Side-chain edits in a nanobody designed against Bacillus subtilis YdeF

The target is the GntR-type helix-turn-helix domain of YdeF, an uncharacterized transcriptional regulator: KPIYKALAGQLEQDILNGVLLPGTKLPPQRELADYLDLNVSTISKAFKVCELKGLLSATVGSGTFVSYD

The starting binder is a 123-residue nanobody (VHH): QVQLVESGGGLVQPGGSLRLSCAASGRISVLSRMNWVRQPPGKGLEWVSGINVINDRTVYADSVEGRFTIIRDNDKKMVYLQMTSLKTEDTAVYYCAKDDIVDGRGRGEFDSEGQGTQVTVSS

The two are predicted to dock like this:
């Protein structure tokens, strides 16, 4: 199972269970990758999966935020 | 915030083993790192070990590598520290601590930890 799919699934559960609240701003992907010791591409792919599900929203220049559907 | 409660400390002889437990009050984010830190008598906090929730990658301080193992059980919301080949220098209060990068906390800052559990290694 690809790591980015596992991350995306776990992020989804964090959001649905209220561990990550709507409006929360996530760190920049490179910073998050460094902190978690993961490749940036893994973070990027996971974020894209969550964005397609309406769980994250990204705005150029403002960052990535947890969103409601 | 998740509350963390440590247990499993005690008195052991040098060369002995002990397993510390850390119970979390709720689900820990995939974006979190769980840590063990310790405070030897009369000294400051010393980081011991950490584990990334997302991939269970572990890291250890040089002083404990090869002797201590950090383990996470997500289903039980538990983190453990399995200690072996204990030395008198390992005597300390041990704390379980959580990093939270989402709240903008920097490296080495912890957002919660319990009262700790005492480990005493003595003849």
């Amino acid at each position: 199972k690809p790591i980015y799919k596992a991350l995306a699934g776990q992020l989804e559960q964090d959001i649905l269970n209220g561990v990550l609240l709507p409006g929360t701003k996530l760190p920049p992907q490179r910073e998050l990758a460094d902190y978690l010791d993961l490749n940036v591409s893994t973070i990027s792919k996971a974020f894209k999966v969550c964005e397609l599900k309406g769980l994250l929203s990204a705005t150029v220049g403002s960052g990535t935020f947890v969103s409601y559907d | 915030q998740v509350q963390l409660v440590e247990s499993g400390g005690g008195l052991v002889q040098p060369g002995g083993s002990l397993r510390l437990s850390c119970a979390a009050s709720g689900r820990i984010s995939v974006l979190s790192r769980m840590n063990w830190v310790r405070q030897p008598p009369g000294k400051g906090l010393e980081w011991v070990s950490g584990i990334n929730v997302i991939n269970d990658r572990t890291v250890y301080a040089d002083s404990v590598e090869g002797r201590f193992t950090i383990i996470r059980d997500n289903d039980k919301k538990m983190v453990y520290l399995q200690m072996t080949s204990l030395k008198t220098e390992d005597t300390a209060v041990y704390y379980c601590a959580k990093d939270d990068i989402v709240d903008g906390r920097g490296r080495g800052e912890f957002d919660s930890e319990g009262q700790g559990t005492q480990v005493t290694v003595s003849s």

The site is a largely helical surface. Target Leu7, Leu11, Leu32, Tyr35 and Leu36 offer hydrophobic packing, Asp14 and Asp37 add negative charge, and a loop runs from Val19 to Pro27. The nanobody's CDR1 lies around target Leu11 and Asp14, CDR2 near Leu7 and Asp37, and CDR3 across Tyr35 and the loop. Numbering is sequential along each chain and follows no antibody scheme. Every structure and outcome here is computed, not measured.

The first variant combines R57H and I101S. In the starting binder, Arg57 of CDR2 forms a salt bridge with target Asp37, while Ile101 of CDR3 rests against target Pro27 and Tyr35. In silico the pair performs on a par with the parent sequence, meaning the best design so far, and is not kept. Both new side chains only graze the target, and binder Arg27 loses its salt bridge to target Asp14. New contacts, including a hydrogen bond from binder Arg107 to the backbone of target Glu31, may offset those losses.

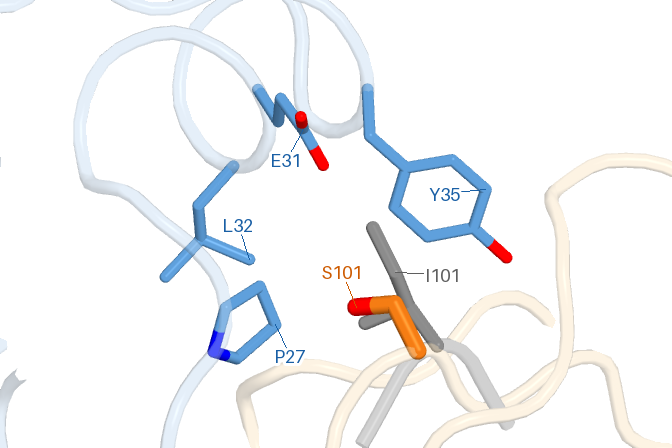
The I101S edit, with the old side chain in gray, the new one in orange and target Pro27, Glu31, Leu32 and Tyr35 in blue. Each close-up shows one of several predicted models, with close polar atoms joined by dashes; the description keeps to bonds found in a majority of the models.

Next come I54F and N55G, both in CDR2. Binder Ile54 lies against target Leu7 and Leu38, and binder Asn55 skims the target from Leu36 to Leu38. The result is a computed tie, so the parent sequence stays. Phe54 reaches target Ile3, Ala6 and Leu7, while Gly55 makes no lasting contact. This variant alone cannot say whether both edits are neutral or their effects cancel.

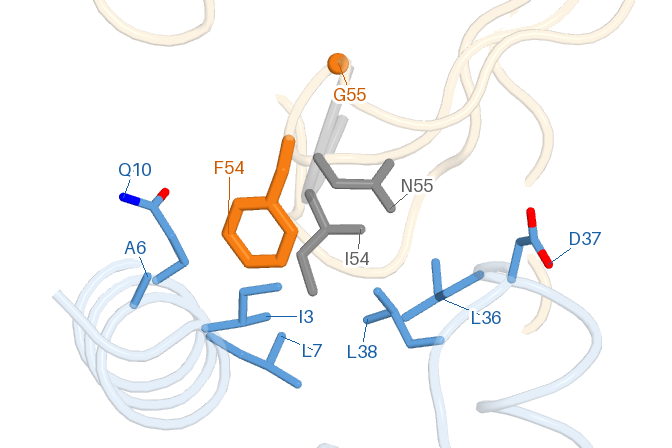
I54F and N55G beside target Ile3, Ala6, Leu7 and Leu36 through Leu38.

N55W puts a large aromatic in place of that same asparagine, which only brushes target Leu36, Asp37 and Leu38. The variant roughly matches the parent sequence in silico and is set aside. The tryptophan cannot be placed with confidence, so there is no structural explanation to offer.

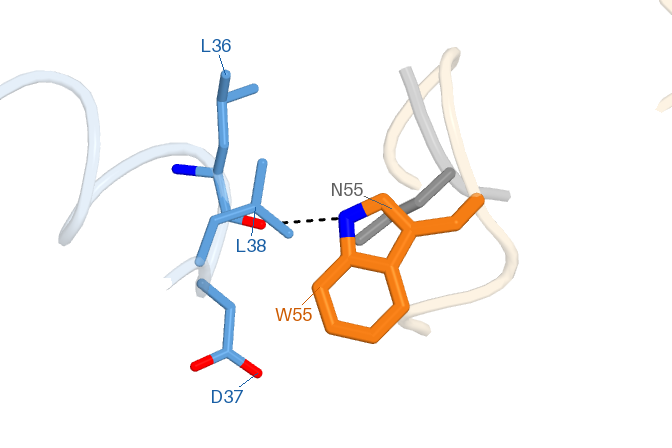
N55W with target Leu36, Asp37 and Leu38.

In CDR1, V30S replaces a valine that nestles among target Leu7, Gln10 and Leu11 while its backbone hydrogen-bonds to Asp14. This variant underperforms in silico and is dropped. The serine's position is uncertain, but a small hydroxyl side chain would plausibly cover the two leucines less well than a branched hydrocarbon does.

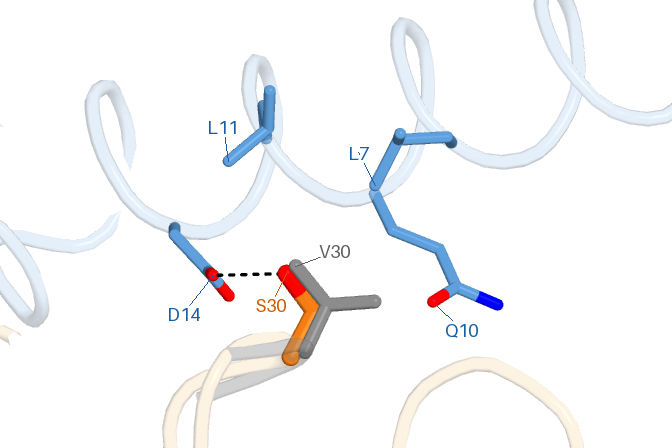
V30S with target Leu7, Gln10, Leu11 and Asp14.

I54F now appears on its own, replacing the isoleucine that touches target Leu7 and Leu38. It outperforms the parent sequence in silico and is carried forward. The ring keeps both leucine contacts and extends to target Ile3, Ala6 and Gln10, probably burying more of the helix face. Binder Asn55 also takes over from Asn52 in hydrogen-bonding to the backbone of target Leu36. Since I54F only tied when paired with N55G, the glycine seems to have cancelled the benefit, perhaps by forgoing that bond or loosening the loop.

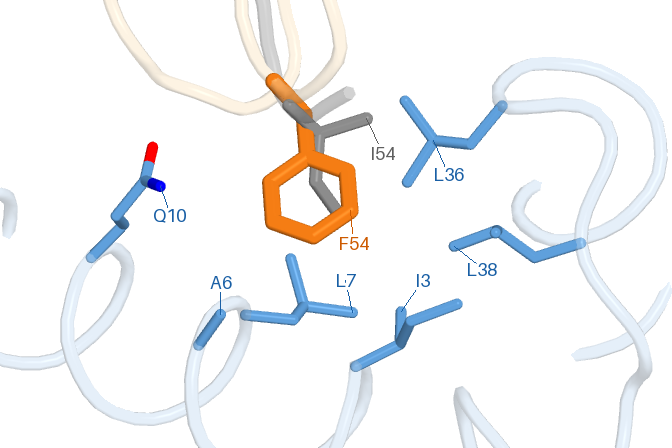
I54F with target Ile3, Ala6, Leu7, Gln10, Leu36 and Leu38.

V102L lengthens a CDR3 side chain that, in the new parent sequence, leans on target Thr24. The prediction is essentially unchanged, and valine stays. Leu102 touches target Leu26 as well as Thr24, but this extra packing along the loop apparently adds little.

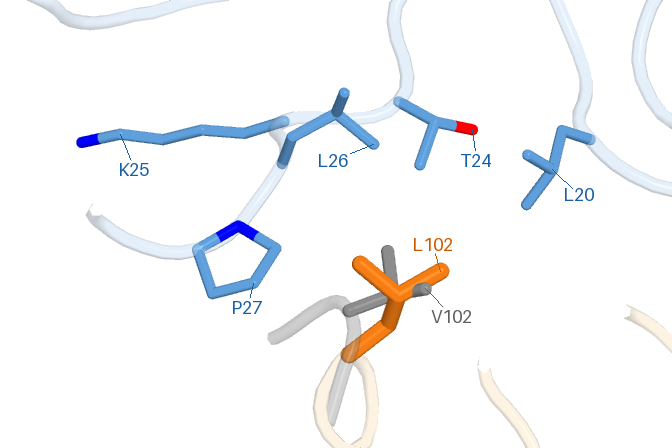
V102L near target Leu20 and Thr24 through Pro27.

One position along, D103Y replaces an aspartate that has no consistent contact with the target. The variant outperforms in silico and becomes the parent sequence. Tyr103 lies against target Leu20 and Thr24, and hydrogen-bonds to Thr24 and the backbone of Leu21. Tyrosine probably suits this loop because its ring can cover nonpolar surface while its hydroxyl can satisfy exposed polar groups. Over in CDR1, binder Arg27 also gains contacts with target Gln10 and Gln13, so the effect may not be wholly local.

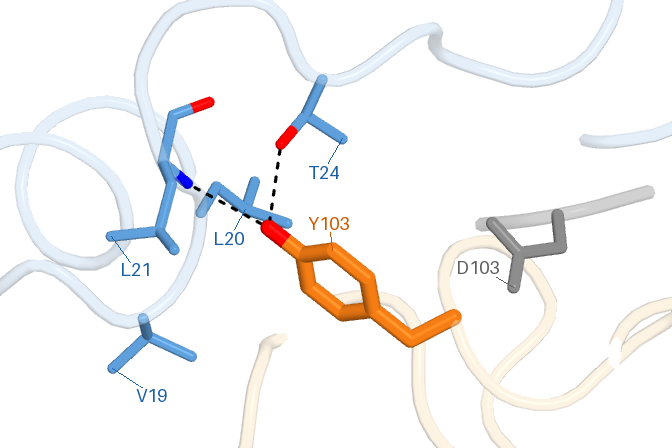
D103Y, with the old binder laid onto the new pose, beside target Val19, Leu20, Leu21 and Thr24.

I101P alters the CDR3 isoleucine that now touches target Pro27, Glu31, Leu32 and Tyr35. It slightly underperforms in silico, so isoleucine is retained. Proline still meets target Leu32 and Tyr35 but lets go of Pro27 and Glu31. Its shorter reach or constrained backbone could be responsible, although the earlier tie with serine here, alongside R57H, suggests that lost packing is not the whole story.

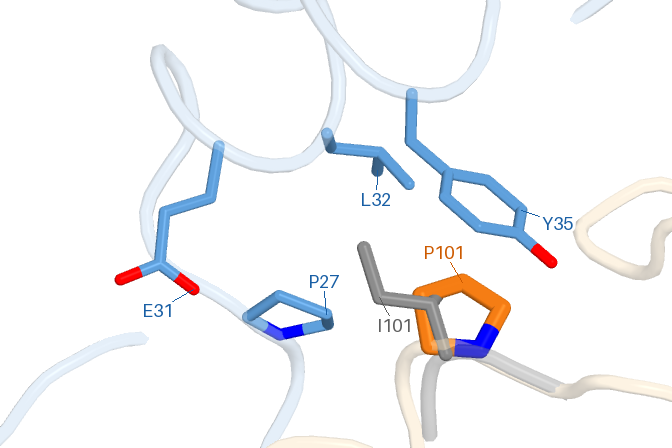
I101P with target Pro27, Glu31, Leu32 and Tyr35.

R57K and D100S arrive together. Binder Arg57 lies against target Asp37 and pairs with its charge, while Asp100 in CDR3 has only glancing contact with target Tyr35. By a slight margin the variant outperforms the parent sequence in silico, and both edits are kept. Lys57 preserves the salt bridge, and Ser100 remains at the fringe of Tyr35. Elsewhere, hydrogen bonds appear from binder Arg27 to target Gln10 and from binder Asp99 to target Tyr35. Removing a negative charge near an acidic site might help, but neither edit can be credited separately.

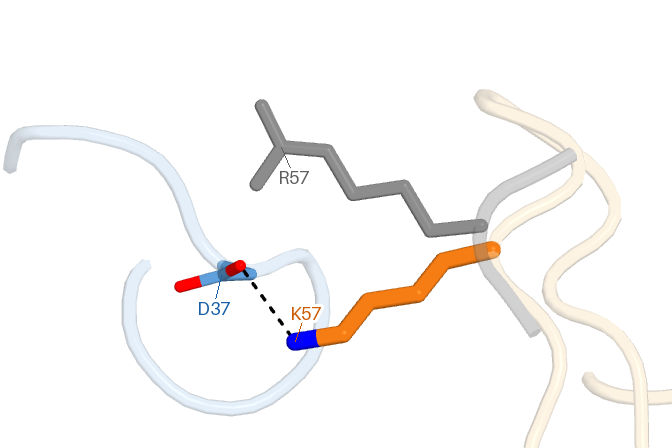
R57K with target Asp37.

D56G removes a CDR2 side chain that has no regular partner on the target. The variant comes out level in silico and is not adopted. Gly56 makes no stable contact either, and a new salt bridge between binder Arg107 and target Glu31 brings no evident advantage.

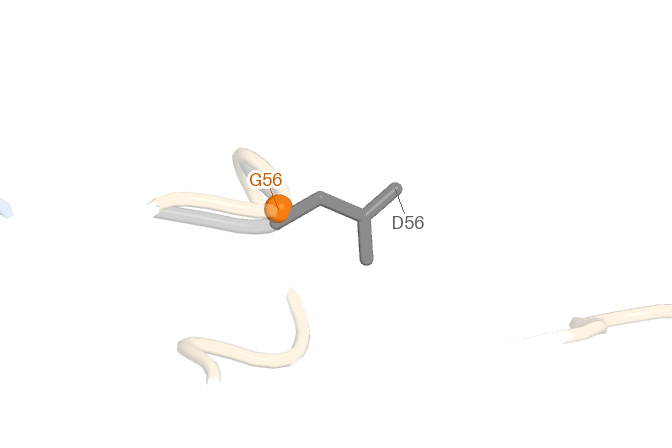
D56G, with no target residue close enough to draw.

F110Y adds a hydroxyl to a framework phenylalanine that does not engage the target. Computed performance is about the same, leaving the parent sequence as it is. Tyr110 also stays off the interface, which probably explains the indifference despite some shifts in the CDR3 contacts.

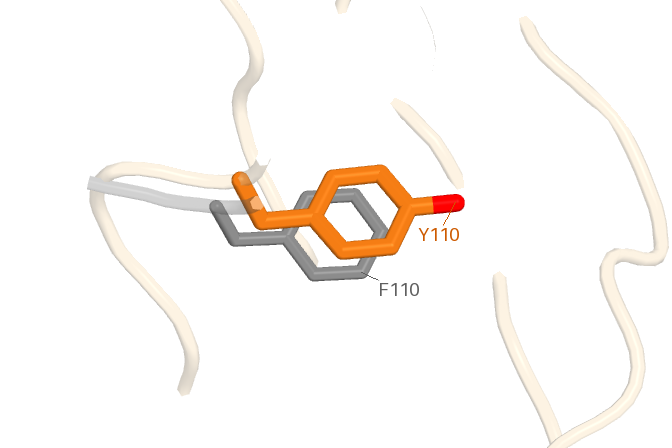
F110Y, with no target residue near enough to be shown.

D99I swaps the CDR3 aspartate that hydrogen-bonds to target Tyr35 for a hydrophobic residue. In silico it underperforms, and aspartate stays. Ile99 is left with only a backbone hydrogen bond to Tyr35, while binder Arg27 loses contacts with target Gln10, Asp14 and Asn17. A carboxylate is a good acceptor for a tyrosine hydroxyl, and isoleucine's inability to fill that role is a likely part of the cost.

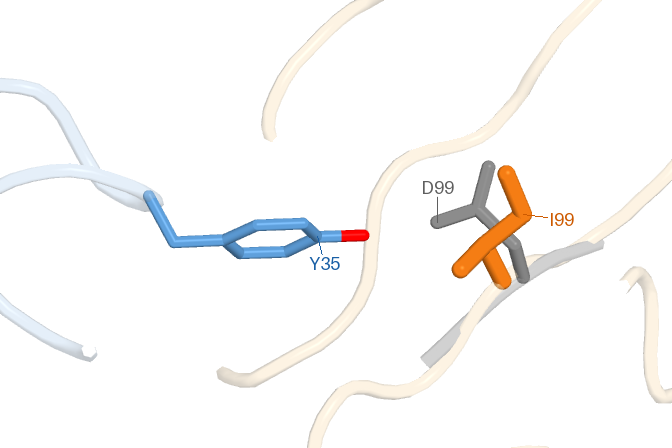
D99I with target Tyr35.

V30H brings a larger, polar ring to the CDR1 position where valine contacts target Leu7, Gln10 and Leu11. The variant underperforms the parent sequence in silico and is discarded. His30 keeps the backbone bond to target Asp14 and adds a side-chain hydrogen bond to it, but no longer touches either leucine. Binder Arg27 also loses its hold on target Gln10 and Gln13. Taken with V30S, this suggests that nonpolar packing matters more here than extra hydrogen bonding.

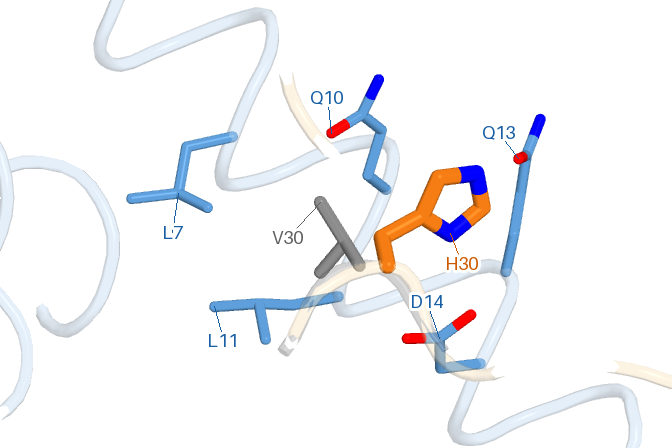
V30H with target Leu7, Gln10, Leu11, Gln13 and Asp14.

S29Q lengthens the neighboring CDR1 residue, a serine that hydrogen-bonds to target Asp14. The edit underperforms in silico and is not carried forward. Gln29 rests against target Val19 and gives up the Asp14 bond, and binder Arg27 again loses its contacts with target Gln10 and Gln13. Glutamine can donate hydrogen bonds too, but it is probably too long for a spacing that fits serine.

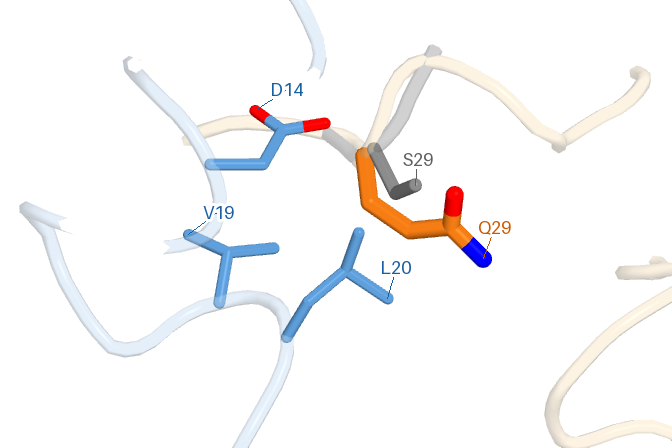
S29Q with target Asp14, Val19 and Leu20.

The best design overall carries I54F, R57K, D100S and D103Y. It far outperforms the starting nanobody in silico, though its predicted interface is only moderately confident.

Its sequence is: QVQLVESGGGLVQPGGSLRLSCAASGRISVLSRMNWVRQPPGKGLEWVSGINVFNDKTVYADSVEGRFTIIRDNDKKMVYLQMTSLKTEDTAVYYCAKDSIVYGRGRGEFDSEGQGTQVTVSS

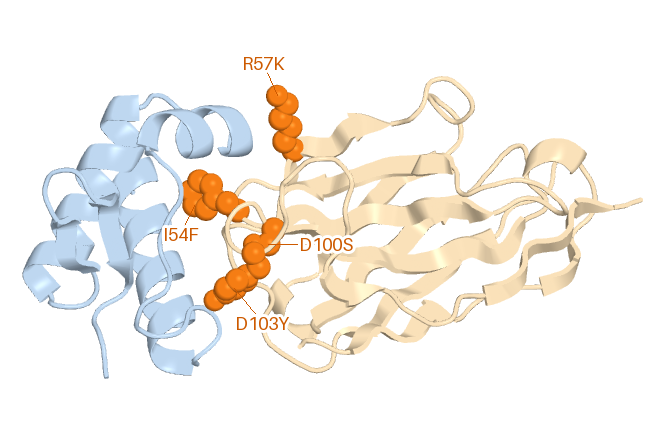
The whole final complex, with the target in pale blue, the binder in pale orange and the side chains that differ from the start as orange spheres.

Against this target, the predictions favor hydrophobic cover on the helix face, with well-fitted polar contacts around it. That means a compact nonpolar side chain such as valine at binder position 30, against target Leu7 and Leu11, and phenylalanine at 54, reaching Ile3 and Ala6. They also favor tyrosine at binder position 103, to pack against and hydrogen-bond with the target loop at Thr24. Binder Leu31 and Ile101 supply further nonpolar contact around target Leu32.

On the polar side, the modelled interface has binder Arg27 and a short donor, Ser29, holding target Asp14. An acceptor, binder Asp99, meets target Tyr35, binder Asn55 bonds to the backbone of target Leu36, and a positive charge at binder position 57 faces target Asp37, though that charge is not shown to be essential. The predictions argue against polar residues at binder position 30, a long side chain at 29 and a hydrophobic one at 99, and more weakly against proline at 101 or glycine at 55 next to Phe54.